Designing an antibody against a Eubacteriales transcriptional repressor

The target is a transcriptional repressor from Eubacteriales, or possibly one domain of it. The site spans helices and loops, combining a glutamate-rich stretch with a patch of hydrophobic side chains.

Target sequence: MKAQYQTRQRSELLDFLKEHTGVHFTAAEIQKRLKDTGTSIGTATIYRQLEKLIDEGSVLKYVNGPGTSACFEYLPPEKQEVPEEEFHCKCARCGRLLHIECKELVEIGNHLLEHHHFLMDPRRTVFYGLCDDCQKKTNM

Starting antibody Fv: VH: QVQLVQSGAEVKKPGASVKVSCKASGYTFTSHTMNWVRQAPGQGLEWMGDIRRGDGKTQYDKKFQGRVTMTRDTSISTAYMELSRLRSDDTAVYYCARLDTGIPPVQTLDVWGQGTTVTVSS VL: DIQMTQSPSFLSASVGDRVTITCRASQGINIYLAWYQQKPEKAPKRLIYAALILESGVPSRFSGSGSGTEFTLTISSLQPEDFATYYCQQSRSKPRTFGQGTKLEIK

The predicted pose of the binder on its target:
Amino acid sequence: MKAQYQTRQRSELLDFLKEHTGVHFTAAEIQKRLKDTGTSIGTATIYRQLEKLIDEGSVLKYVNGPGTSACFEYLPPEKQEVPEEEFHCKCARCGRLLHIECKELVEIGNHLLEHHHFLMDPRRTVFYGLCDDCQKKTNM
Amino acid sequence: QVQLVQSGAEVKKPGASVKVSCKASGYTFTSHTMNWVRQAPGQGLEWMGDIRRGDGKTQYDKKFQGRVTMTRDTSISTAYMELSRLRSDDTAVYYCARLDTGIPPVQTLDVWGQGTTVTVSS
Amino acid sequence: DIQMTQSPSFLSASVGDRVTITCRASQGINIYLAWYQQKPEKAPKRLIYAALILESGVPSRFSGSGSGTEFTLTISSLQPEDFATYYCQQSRSKPRTFGQGTKLEIK
């Protein structure tokens, strides 16, 4: 594949992700969305380009739990190269992913480091439970 | 092994410019942001700015905005810092230092160049 | 900008002494603090990152503690090779500011 061709594919992929900042996509969803807008990129190429973007710091990869495909998100420049202090809560019923800023969770991370010698990665830590909307629903 | 090797000492007159180079080896150059830090004689360390790994976007401390330009040539794994309109108080040792991108990322400077002495005198 | 203030600026101690250097941040920085050692005419060297974690190859007499706004670097039994200037640096936000330094000398 020519270097100019790969640069164009990377730019189109990155532009798509930028247009949807804050949204998590699987590689399959990215491929479908790009195809729908007239850009056809093979599955292997999408993974290869995502890997380069992750290595360069522009894209984050999330593994959100058993039975789910990895998701990818554009990381805006203001969030690059600063520590992540947002946590993720995933609703086990509807699949909604919440981004939470919580000083008490940060303090738990500090506790893990100090007392259990484990440096937690908040970007890759996910709490599973029920969101407010799903708590309010009944099967009755 | 990971190494940052900087260009040699420079003597400049006030009003001139200086361009310091920092050649990286032992790692993938575009996977780490390069920082520039200076130290005046007998003084502490002062962060000047950085050039971001993926896209080469720069961010400078306000003190240097308008006088500093940070660039890089990824084909030869080399970063550059240019400081213009030099004054005598720009006399310092200038360091390049690599941002740690370990997992989890801690955003500190894990590898430093040996430093480049820039002397500005009339 | 986050200001980092070290104390003391100068410290004279004997071999075998326990020394403590403190660093205060003007805002909370969680654990995103590093300690660097700089010997005369040498580049700084990272000793500790994430406030608490010792860099590989750093002697166990060095330790870091603290979180939030108050941090310490401790040398439990000072050795002759520990003569240096010590800097803290916050890595929570840009500009990545340093403390003013603590110069450690032997009596």

Every structure and binding effect described here is computed, and nothing is measured. Antibody residues carry H: for the heavy chain or L: for the light chain, and target residues have no prefix. Numbering is sequential along each chain. Each mutant is made from the parent, the best design so far.

Mutant 1. Problem: What does H:R52M do in CDR-H2? Solution: Predicted affinity is essentially unchanged, so the parent stays. Arginine rests against P77 and E81 and hydrogen-bonds to Q80, whereas methionine only leans on Q80. H:T33 loses its hydrogen bond to E81, but H:R53 gains a salt bridge there and the like-charged H:D50 is no longer close. These changes may cancel.

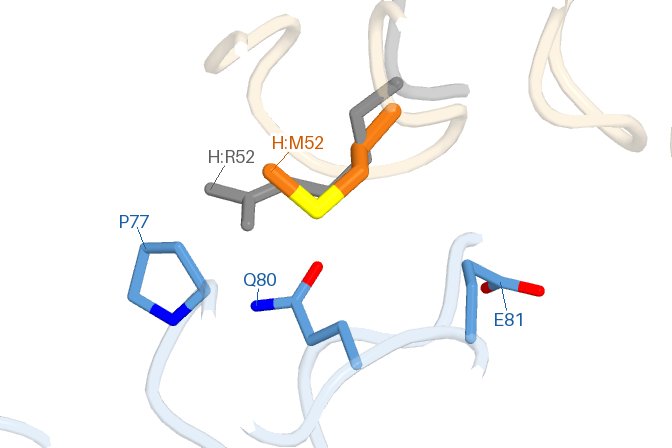
H:R52M, with the old side chain gray, the new one orange and target residues P77, Q80 and E81 blue. The close-ups each come from a single predicted structure, whose polar contacts are dashed; some don't hold up in repeat predictions, and the text doesn't count them.

Mutant 2. Problem: How does H:S31N fare in CDR-H1? Solution: It ties with the parent in silico and is dropped. Serine's hydrogen bond to D55 disappears, and asparagine only grazes E56. A new hydrogen bond from H:R53 to Q80 may help compensate.

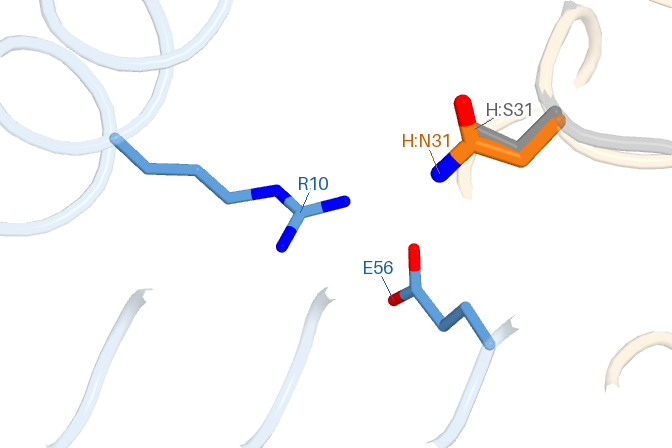
H:S31N near R10 and E56, with the old binder overlaid on the new pose.

Mutant 3. Problem: What follows from L:N30Y in CDR-L1? Solution: Predicted affinity falls sharply, and the edit is discarded. Asparagine hydrogen-bonds to E85 and N110. A bulky ring may not fit there, but the mutant cannot be placed reliably on the target, so the cause is uncertain.

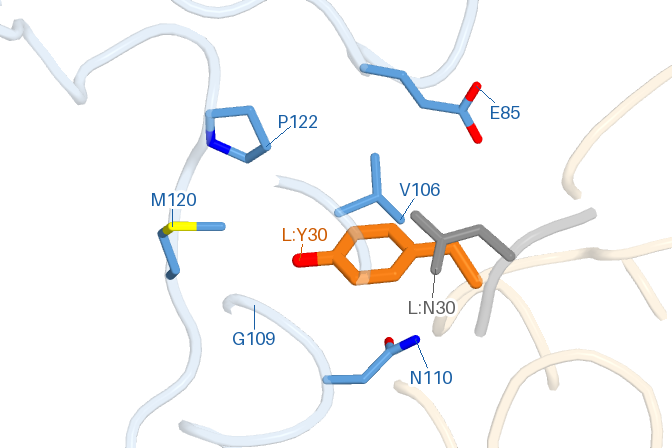
L:N30Y with nearby target residues, including E85, V106 and N110.

Mutant 4. Problem: What about L:R96L in CDR-L3? Solution: The calculation has no clear preference, and arginine stays. Its hydrogen bond to the E81 backbone is lost, and leucine finds no lasting partner. Meanwhile, H:I103 takes over from H:P104 against L119 and D121. The contacts do not show why the lost bond costs so little.

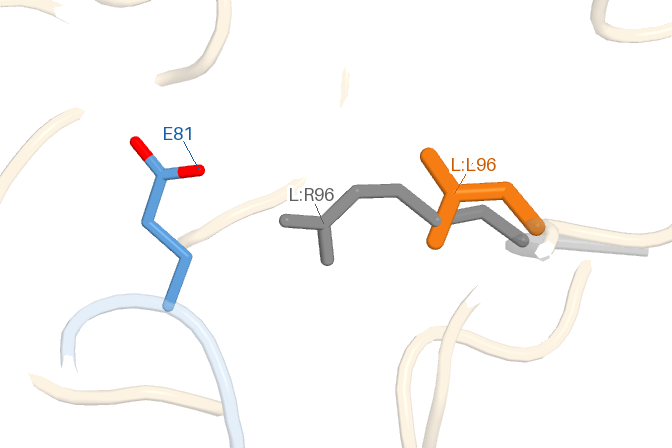
L:R96L shown with E81.

Mutant 5. Problem: What is the effect of H:Q107Y in CDR-H3? Solution: It is predicted to stabilize the complex and becomes the parent. Both side chains lie against E81, V82 and P83, but the broad, rigid ring plausibly covers this loop better. H:R53 also gains a hydrogen bond to the D55 backbone.

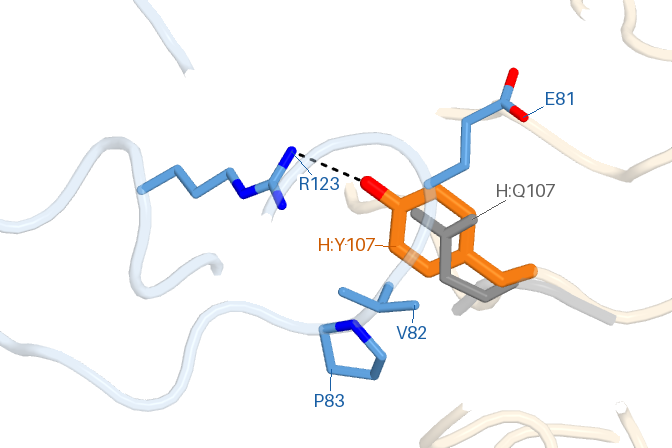
H:Q107Y with E81, V82, P83 and R123.

Mutant 6. Problem: How does L:K94R fare in CDR-L3? Solution: Predicted affinity holds level, so the parent is retained. Arginine keeps lysine's salt bridge to E81 and adds a hydrogen bond to the Q80 backbone, while H:R53 also pairs with E81. These extra contacts bring no evident benefit.

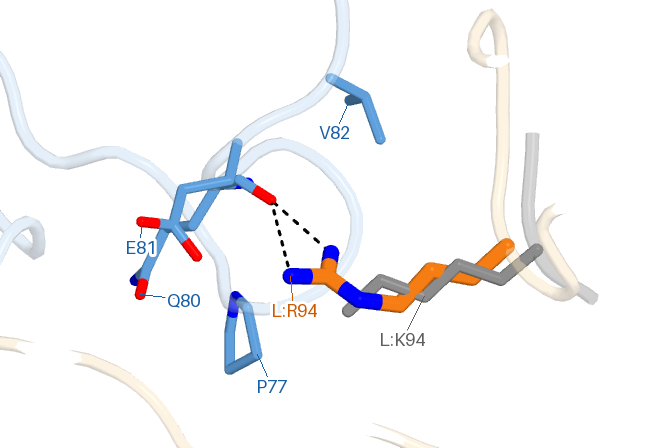
L:K94R with P77, Q80, E81 and V82.

Mutant 7. Problem: What does L:L52I do in CDR-L2? Solution: It performs like the parent in silico and is set aside. Leucine touches L113 and E114, while isoleucine keeps only L113. That hydrophobic contact may be the more useful one.

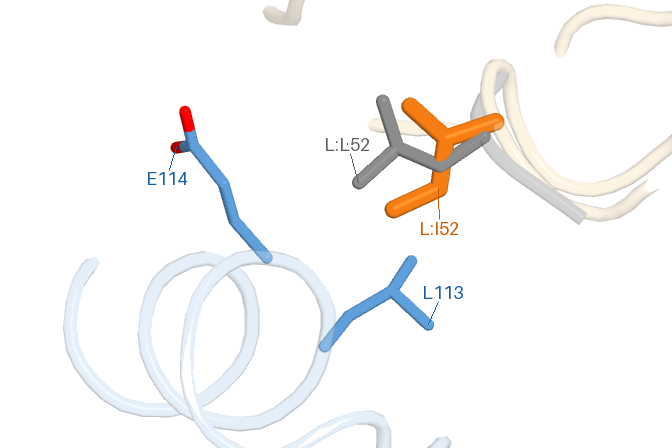
L:L52I beside L113 and E114.

Mutant 8. Problem: What follows from H:R52L in CDR-H2? Solution: Predicted affinity rises, and the edit is carried forward. In this parent, arginine hydrogen-bonds to Q80 and touches E81. Leucine instead settles against P77 and Q80, where the nonpolar proline ring probably suits it. E81 also swaps its salt bridge from L:K94 to H:R53 and is no longer near H:D50. Methionine brings similar changes at H:R53 and H:D50 without a gain, so leucine's fit may matter, although the parents differ.

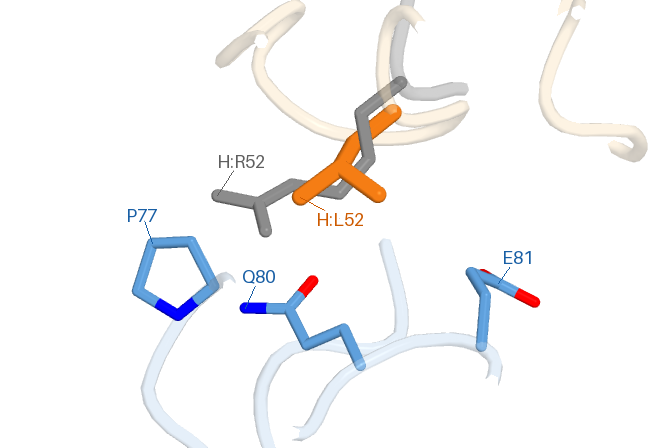
H:R52L with P77, Q80 and E81.

Mutant 9. Problem: What does L:K94R in CDR-L3 do on this parent? Solution: It is favored by the calculation and is kept. Lysine now touches V82 and hydrogen-bonds to the Q80 backbone. Arginine does both and also reaches the E78 backbone, as its forked tip can donate several hydrogen bonds. The same edit is neutral in mutant 6, so its benefit appears to depend on H:R52L.

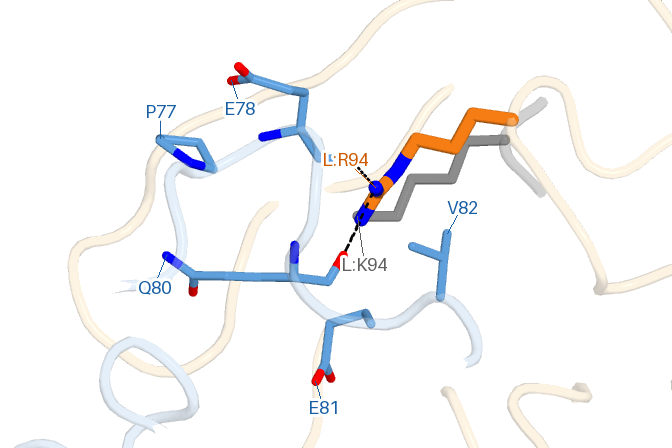
L:K94R with P77, E78, Q80, E81 and V82.

Mutant 10. Problem: What about H:T101S in CDR-H3? Solution: Computed stability is about the same, and threonine stays. It only brushes E81, and serine makes no consistent contact, so there is probably little to gain or lose.

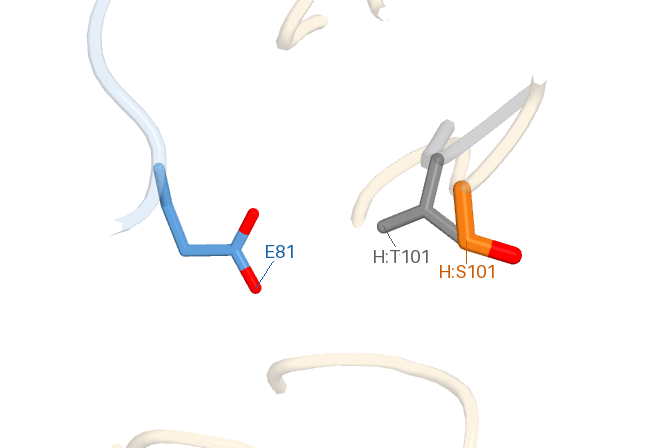
H:T101S shown with E81.

Mutant 11. Problem: How does H:L52V fare in CDR-H2? Solution: The mutant underperforms in silico, so leucine remains. Valine keeps the contact with Q80 but loses P77, while H:R53 gains packing against E81. One carbon shorter, valine seems unable to span the same surface.

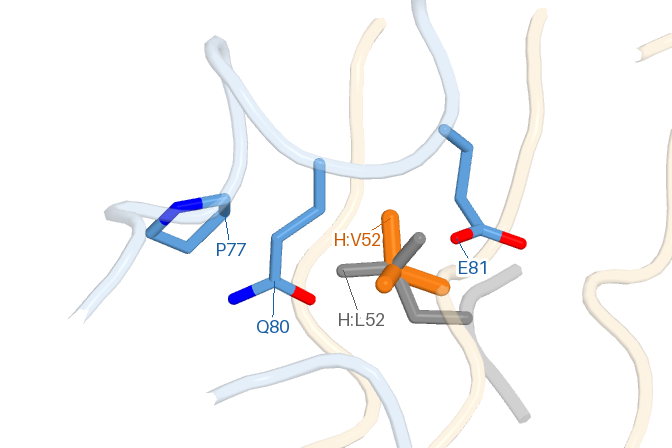
H:L52V with P77, Q80 and E81.

Mutant 12. Problem: What is the effect of H:K57L in CDR-H2? Solution: The calculation rates it alongside the parent, which stands. Both side chains rest on P77, suggesting that lysine's hydrocarbon stem makes this contact and its charge matters little.

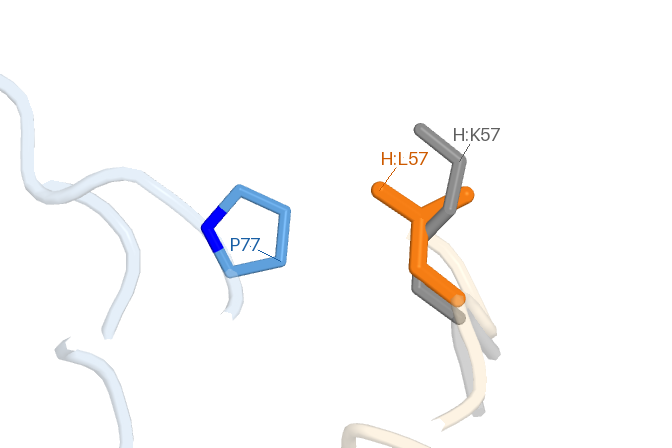
H:K57L beside P77.

Mutant 13. Problem: What does L:N30S do in CDR-L1? Solution: Predicted affinity hardly moves, and the edit is left behind. Asparagine lies against V106 in this parent, whereas serine hydrogen-bonds to N110. Together with the tyrosine result, this suggests that the position suits small polar residues.

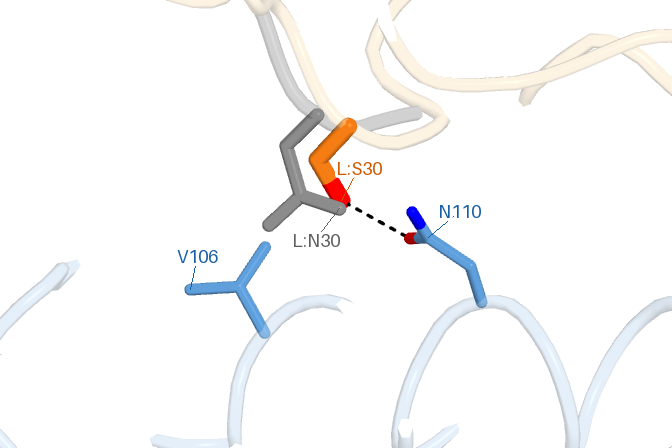
L:N30S with V106 and N110.

Mutant 14. Problem: What follows from L:A50L in CDR-L2? Solution: It is a draw in silico, so alanine stays. Alanine skims L113 and L119, and leucine makes fuller contact with L119. However, L:I31 loses L113 and framework residue L:S67 loses N110, which may offset the gain.

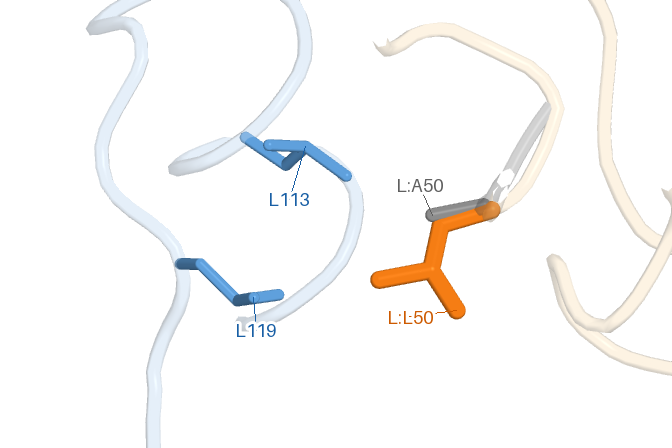
L:A50L with L113 and L119.

Mutant 15. Problem: How does L:I31T fare in CDR-L1? Solution: It is neither favored nor disfavored by the calculation, and the parent stands. Isoleucine touches N110 and L113. The smaller, more polar threonine retains L113, which may be enough.

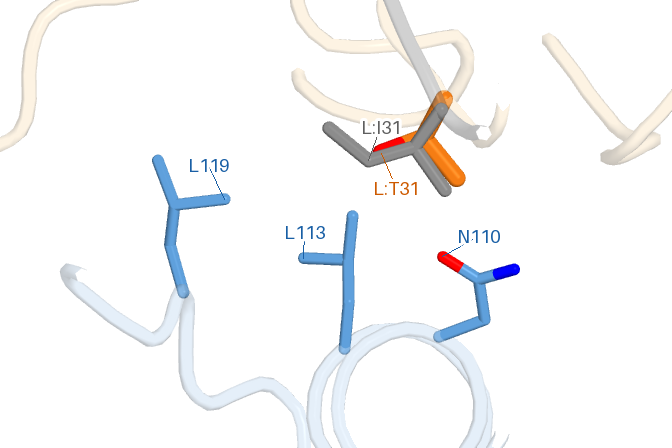
L:I31T with N110, L113 and L119.

The best design is H:R52L+H:Q107Y+L:K94R. It far outperforms the starting antibody in silico, with moderate confidence in its modelled interface.

Final sequence: VH: QVQLVQSGAEVKKPGASVKVSCKASGYTFTSHTMNWVRQAPGQGLEWMGDILRGDGKTQYDKKFQGRVTMTRDTSISTAYMELSRLRSDDTAVYYCARLDTGIPPVYTLDVWGQGTTVTVSS VL: DIQMTQSPSFLSASVGDRVTITCRASQGINIYLAWYQQKPEKAPKRLIYAALILESGVPSRFSGSGSGTEFTLTISSLQPEDFATYYCQQSRSRPRTFGQGTKLEIK

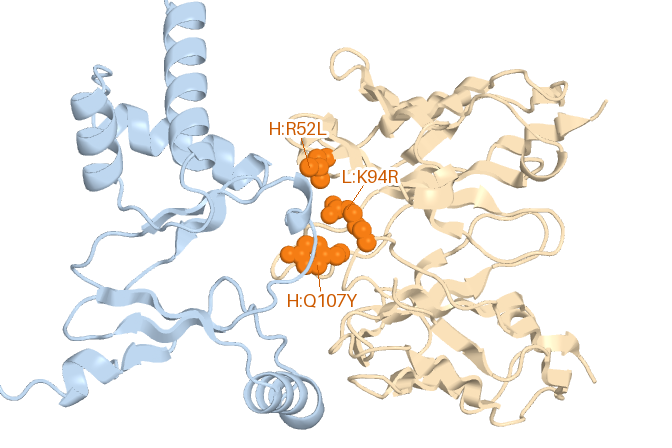
The final complex, with the target pale blue, the binder pale orange and the side chains of H:R52L+H:Q107Y+L:K94R as orange spheres.

The predictions favor a binder that fits closely along the target from P77 to P83. That means an aromatic ring at H:107 over E81, V82 and P83, leucine at H:52 spanning P77 and Q80, and, with that leucine present, arginine at L:94 to hydrogen-bond to the backbone. In the model, H:R53 and L:R92 supply positive charges for E81 and E85, while the nonpolar H:P104, L:L52 and L:I53 cover the patch around L113 and L119.

The predictions argue against shortening H:52 to valine and, most strongly, against tyrosine at L:30, where a small polar side chain is preferred.